# A helical minibinder against an Immunity protein 12 domain

The surface this binder covered was a patch of phenylalanines and aliphatic side chains, bordered by polar residues and accessible backbone. It belonged to an Immunity protein 12 domain-containing protein from Bacteroidota.

Target sequence: MFLVMDLGSFFPQEIKDNFAKRNIELGKTLLIEIPDFNISYKKYLIIVATNELYIAGVVINTEVNLNVAWSEKVKNLHLLIKQQDHSFLKYDSFVDCSKLHKRLIAEICNAIKENPSMVVGNVTDSFLRELQITITNAKTISIKDKKDFGFL

Starting binder, 73 residues: EREREERERLRATRARIRERRERRAREGEAARDGNRNNFENIAFFEEHFEKSEDPESWRAAFKFIVIFDRYLQ

Predicted starting complex, target first:
Amino acid sequence: MFLVMDLGSFFPQEIKDNFAKRNIELGKTLLIEIPDFNISYKKYLIIVATNELYIAGVVINTEVNLNVAWSEKVKNLHLLIKQQDHSFLKYDSFVDCSKLHKRLIAEICNAIKENPSMVVGNVTDSFLRELQITITNAKTISIKDKKDFGFL
Amino acid sequence: EREREERERLRATRARIRERRERRAREGEAARDGNRNNFENIAFFEEHFEKSEDPESWRAAFKFIVIFDRYLQ
Repeated sequence: MFLVMDLGSFFPQEIKDNFAKRNIELGKTLLIEIPDFNISYKKYLIIVATNELYIAGVVINTEVNLNVAWSEKVKNLHLLIKQQDHSFLKYDSFVDCSKLHKRLIAEICNAIKENPSMVVGNVTDSFLRELQITITNAKTISIKDKKDFGFL
Repeated sequence: EREREERERLRATRARIRERRERRAREGEAARDGNRNNFENIAFFEEHFEKSEDPESWRAAFKFIVIFDRYLQ
């Protein structure tokens, strides 16, 4: 069994499109590549808002970044996510609410069709609400981004 | 035909996977709305597995059922 398998030629285009669109939903958690200098690595991204063109998400970190840990404002924006409630996680982790990661909906739909297994799960409704409240109050997120995604 | 026999074998495997999933739900896992995505995606591919006439399509649907079931560990 392959680690990555696309929907490819095995499904009609309508089926592929429907699958991808159904997975653009608040709380859905995606394994995506996050660029970091010379290396791109994969992280979980939780969709916390959408608009007509974009999703906005926050990433799950297994450890608090040392630079983030020194700033009290940013440190308080890392929320504990429990593995007990989220079976796609290996262990309890922290969600970095200090930055919104924006992606085109079209880009995410295409990625899902190329690798449906990137959709690893979703967060609980109560945790999603906690994330959204934290983002609304986060001073590290621009007022423009908050307006664009309905946090203001 | 060989494809019909293969499909019936896969149906049996899928039934065992579904029974395990349903047993876990009865045993207290049902309240975890953090699994909603995986149940929805499994249901999507189960429907396609049963409705598709193309062997490559229902083989692929079965593989995705297995993939998404693993996220419910």

Target residues M5, L7, F10, F11, I15, F19 and P116 formed the nonpolar patch, while N23, S87 and the stretch from S117 to D125 offered hydrogen bonds. The binder laid its second and third helices across both regions.

All structures and binding outcomes here were computed, and none was measured. Each design was built on the baseline, meaning the best sequence up to that point, and compared with it.

## 1. K63L/F68L

For K63L/F68L, the model expected binding to fall sharply. On the binder's third helix, K63 had rested against target M5, and F68 had sat among target F19, P116, S117 and V119. The variant could not be placed reliably, so its new contacts were unknown. Leucine may have been too small to fill the space of the ring, although the effects of the two substitutions could not be separated.

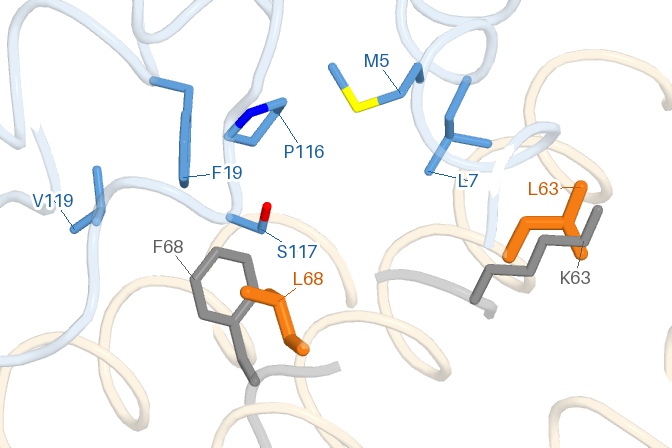
F68L and K63L near target M5, F19, P116 and V119, with old side chains in gray, new ones in orange and target residues in blue. Each close-up shows one of several predicted models, with close polar atoms joined by dashes; the text follows the consensus of the predictions, so the two can differ.

## 2. F64Q

F64Q greatly weakened predicted binding. F64, on the third helix, had lain against target M5, L7, F11 and P116, and no dependable complex emerged without it. Those neighbors were all nonpolar, so a glutamine amide would probably have given up water while finding few hydrogen-bond partners in return.

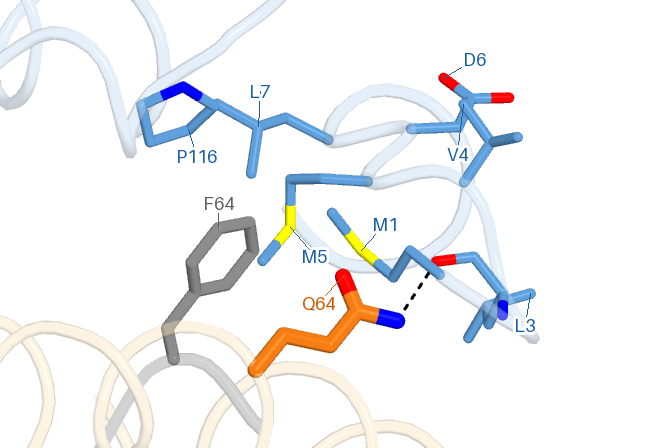
F64Q beside target M5, D6, L7 and P116.

## 3. F45S/R70V

The binder carrying F45S/R70V fell far short of the baseline in modelled binding. F45, on the second helix, had covered target L7, F11 and F19, whereas R70, on the third, had only grazed target M1. The new arrangement was uncertain. Replacing a well-packed ring with a small, polar serine seemed the likelier cause, but neither substitution was tried alone.

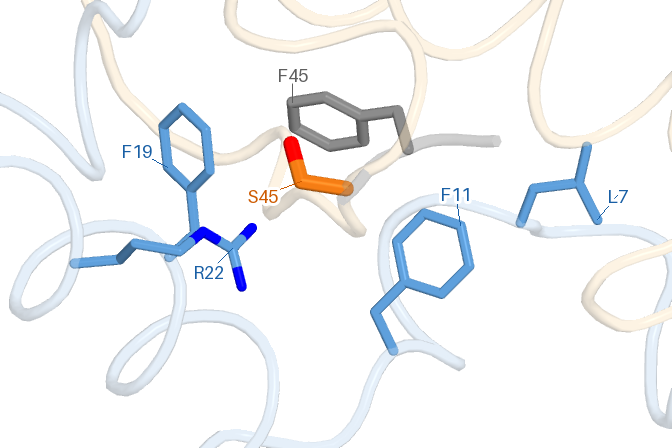
F45S with target L7, F11, F19 and R22.

## 4. F44R

The F44R variant's predicted affinity was far lower than the baseline's. From the second helix, F44 had leaned on target I15, F19 and R22. The model found no trustworthy placement for the variant. Arginine presumably covered the nonpolar residues poorly, and it may also have brought a positive charge too close to that of target R22.

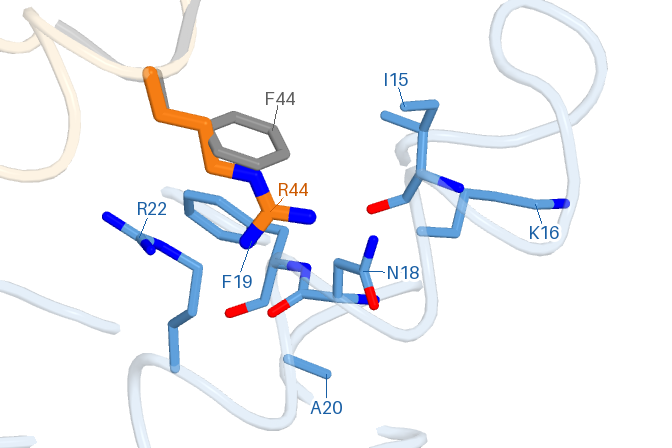
F44R overlaid on the baseline's pose, near target I15, F19 and R22.

## 5. N38W/H48N

With N38W/H48N, binding was expected to drop steeply. Both positions lay on the second helix, where N38 had hydrogen-bonded to the backbone of target V120 and H48 had contacted target F11 and I15. The resulting complex was too uncertain to read. A bulky tryptophan may not have fitted where asparagine had reached the backbone, and shrinking position 48 may have uncovered nonpolar surface.

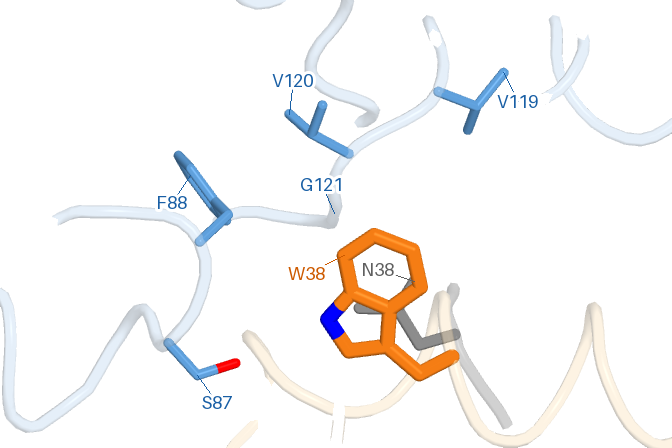
N38W near target S87, F88, V120 and G121.

## 6. F45Y

F45Y severely weakened computed binding. Tyrosine added only a hydroxyl to the ring that had met target L7, F11 and F19, yet the binder no longer docked convincingly. This suggested a snug, nonpolar site with no room or partner for that group. Even a conservative substitution can be costly in such a place.

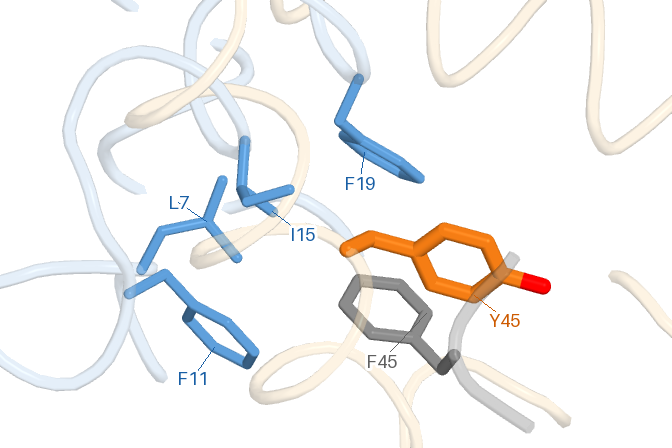
F45Y superimposed on the baseline's pose, with target L7, F11, I15 and F19.

## 7. R36Y/A60F

Carrying R36Y/A60F, the binder was predicted to underperform the baseline by a wide margin. R36, on the second helix, had made a salt bridge with target D125 and used its backbone to bond to target N122. A60, on the third, had nestled against target F10 and F11. The variant's contacts could not be established. Tyrosine could not supply the charge for the bridge, and phenylalanine may have crowded the target's rings, so either change could have been responsible.

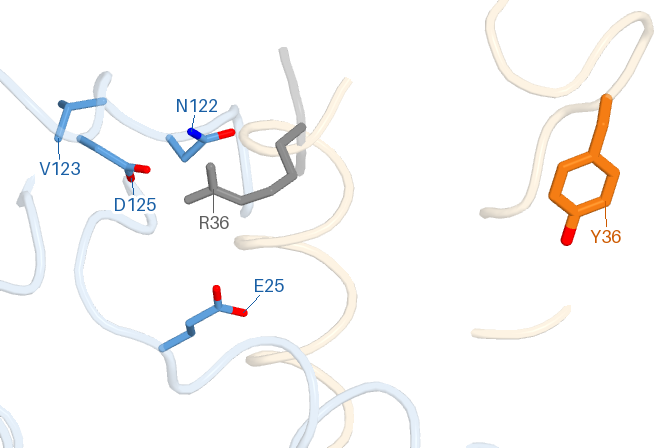
R36Y laid onto the baseline's pose, near target E25, N122 and D125.

## 8. F45W

The computed affinity of F45W was much lower than that of the baseline. No credible complex showed how tryptophan would meet target L7, F11 and F19. Together with the tyrosine result, and in keeping with the serine-containing design, this implied that position 45 needed phenylalanine's particular size and nonpolar character. An aromatic ring alone was apparently insufficient.

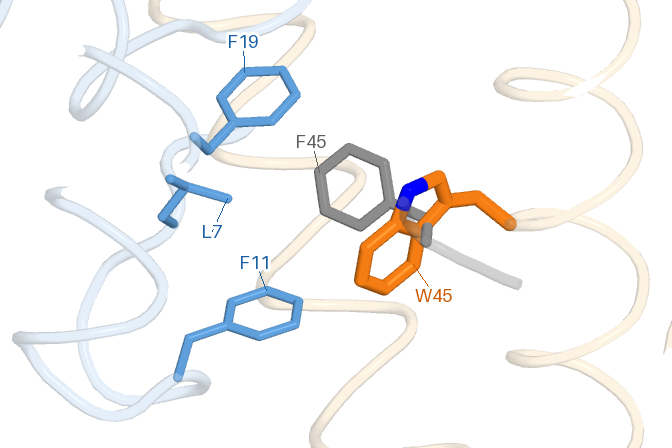
F45W overlaid on the baseline's pose, among target L7, F11 and F19.

## 9. R36A/N38H

For R36A/N38H, the model expected binding to fall. Alanine removed the charge that had paired with target D125, while histidine changed the shape of the side chain that had bonded to the backbone of target V120. The decline was milder than in the earlier designs altering these positions, but those carried other substitutions too, and the unresolved placement here left the difference unexplained.

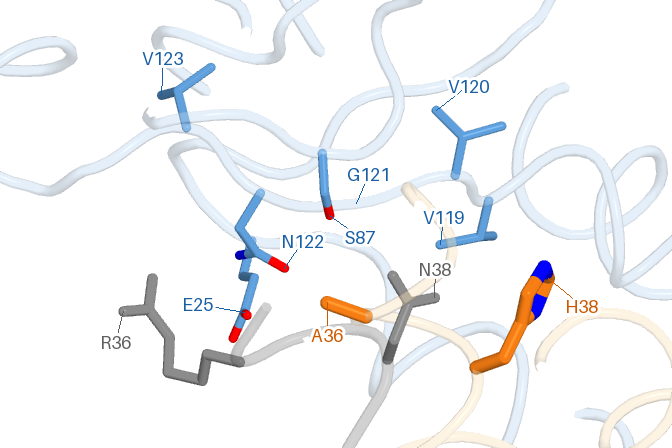
N38H and R36A with target E25, S87, V120 and N122.

## 10. N41F/Y71V

N41F/Y71V sharply reduced predicted binding. N41, on the second helix, had touched target F19 and hydrogen-bonded to target N23. Y71, on the third, had rested on target V120, bonded to the backbone of target S117, and bonded through its own backbone to target S87. Neither new side chain could form hydrogen bonds, which may have mattered, but there was no reliable structure from which to apportion the loss.

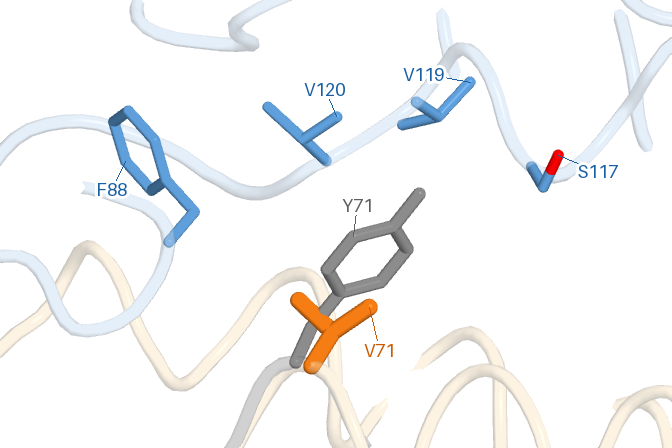
Y71V superimposed on the baseline's pose, near target F88, S117 and V120.

## 11. A61L

The binder with A61L trailed far behind the baseline in modelled binding. A61, on the third helix, had made only glancing contact with target F11, and the variant's position on the target was undetermined. So slight a contact explained little, although leucine might have crowded the interface or the binder's own helices. The starting sequence remained the baseline.

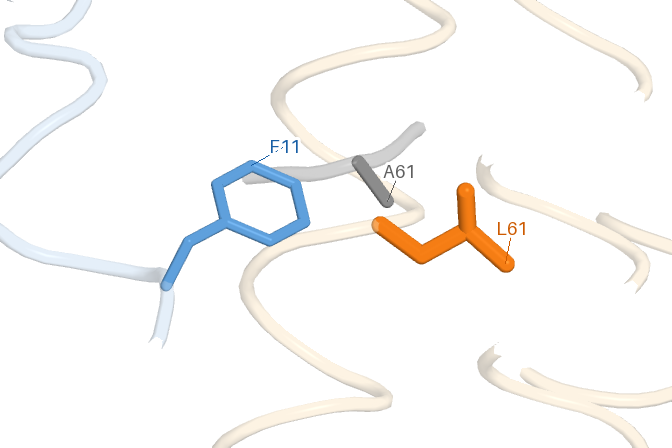
A61L beside target F11.

## 12. S57L

The S57L variant's predicted affinity was higher than the baseline's. S57, on the third helix, had hydrogen-bonded to the backbone of target F10. Leucine gave up that bond and settled against target F11, while binder F45 lost its contact with target L7. Covering more of an aromatic ring was plausibly worth more than a polar bond that water could replace. S57L was carried forward into the new baseline.

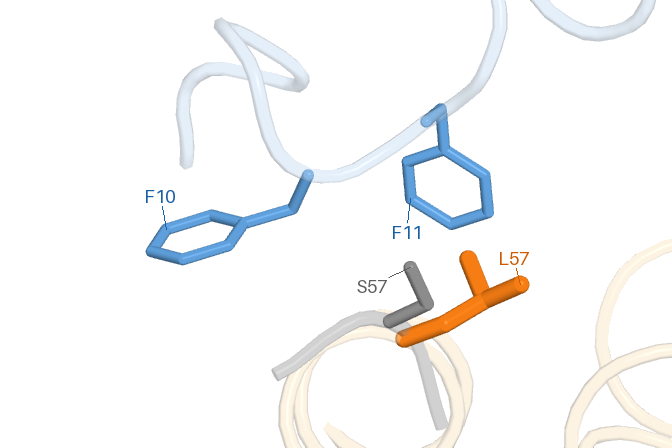
S57L with target F10 and F11.

## 13. Y71W

With Y71W, binding was expected to decline steeply. In the new baseline, Y71 had lain against target S117 and V120, bonded to the backbone of S117, and shared a backbone-to-backbone bond with target F88. The variant yielded no dependable complex. Tryptophan's larger ring may have been hard to accommodate here, and it lacked tyrosine's hydroxyl.

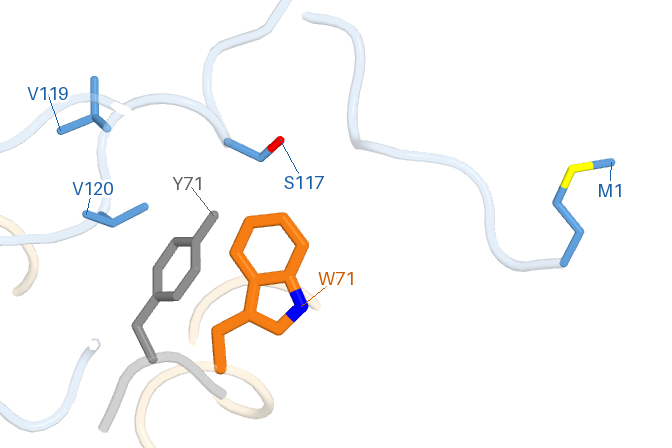
Y71W near target M1, S117, V119 and V120.

## 14. L57F

L57F greatly weakened modelled binding. Leucine had fitted against target F11, but with phenylalanine the model could not settle on a placement. Since leucine ranked above both serine and phenylalanine, the site seemed to favor a nonpolar side chain of moderate size over a larger, rigid ring. The baseline kept L57.

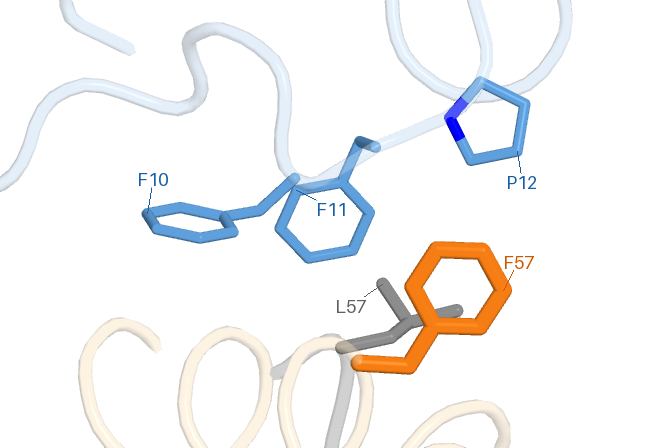
L57F laid onto the baseline's pose, beside target F10, F11 and P12.

## 15. R24L/F64I

The binder carrying R24L/F64I was predicted to bind far less well than the baseline. R24, on the first helix, had only brushed target Q84 and S87, whereas F64 had pressed against target L7, F11 and P116. The new contacts were unknown. Given the F64Q result, losing the ring was the more plausible cause, with isoleucine perhaps too short to span the site, but a contribution from R24L could not be excluded.

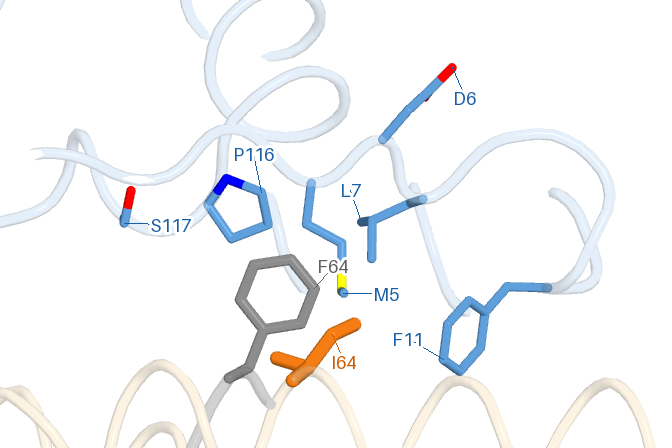
F64I among target M5, L7, F11 and P116.

## 16. N37A/Y71N

The computed affinity of N37A/Y71N was about the same as the baseline's. On the second helix, A37 preserved asparagine's contacts with target K28, G121 and N122, including a hydrogen bond to N122 made by the binder's backbone. N71 lost tyrosine's contacts with target F88, S117 and V120, and its backbone bonded to target S87 instead. Elsewhere, binder F45 regained target L7, and binder N35 lost a bond to the backbone of target S87.

Both substitutions may have been neutral, or a gain from one may have offset a loss from the other. The baseline did not change.

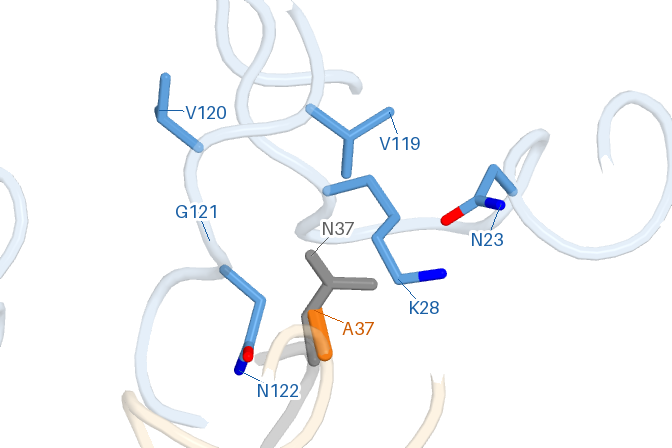
N37A with target K28, G121 and N122.

## 17. R24I/N37A

For R24I/N37A, the model expected binding to rise substantially. I24 skimmed target S87 and no longer reached target Q84, while A37 again kept the contacts with target K28, G121 and N122. Farther away, binder F45 regained target L7, binder R70 came to rest on target F2, and binder F68 lost touch with target S117.

These modest shifts did not readily explain so large a gain. Alanine favors helices more than asparagine does and may have steadied the second helix, but neither substitution was tested alone. Both were carried forward.

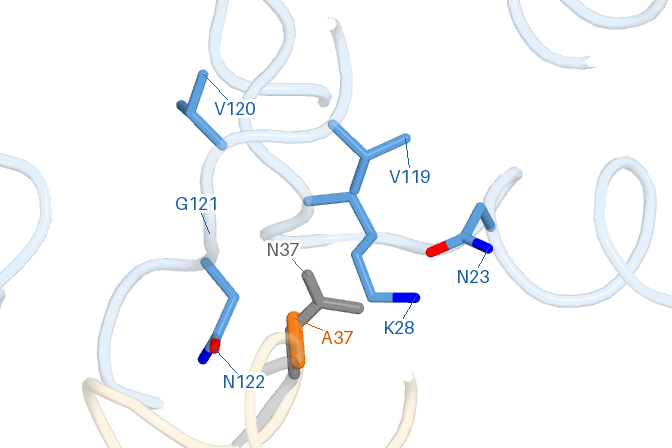
N37A near target N23, K28, G121 and N122.

## What this target wanted from a binder

The best design was R24I/N37A/S57L, whose predicted binding ranked far above that of the starting sequence.

Final binder: EREREERERLRATRARIRERRERIAREGEAARDGNRANFENIAFFEEHFEKSEDPELWRAAFKFIVIFDRYLQ

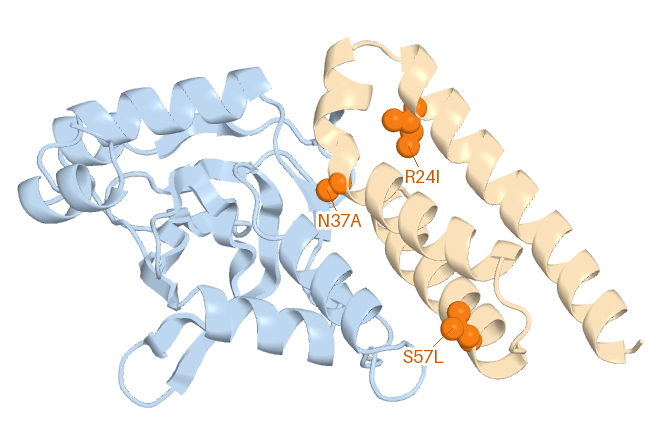
The whole final complex, with the target in pale blue, the binder in pale orange and side chains differing from the start as orange spheres.

The predictions favored phenylalanines at binder positions 44, 45, 64 and 68, covering the target's nonpolar patch around L7, F11, I15, F19 and P116. Single substitutions supported the first three, while the case for F68 rested on its contacts and a paired change. Beside target F10 and F11, the preferred side chains were leucine at 57 and alanine at 61 and, less certainly, at 60.

Along the polar border, the best design kept binder N35, R36, N38 and N41 for bonds to target S87, D125, V120 and N23, respectively, though none was varied alone. Alanine sufficed at 37, where the backbone made the hydrogen bond, and it was favored in combination with isoleucine at 24. Tyrosine at 71 offered both packing and hydrogen bonds, although asparagine was tolerated there alongside N37A.

The predictions argued against putting polar or charged groups into the phenylalanine cluster, and against extra bulk such as tryptophan at 45 or 71, phenylalanine at 57 or leucine at 61. They favored nonpolar side chains sized to the available space, surrounded by polar groups able to reach the target's backbone.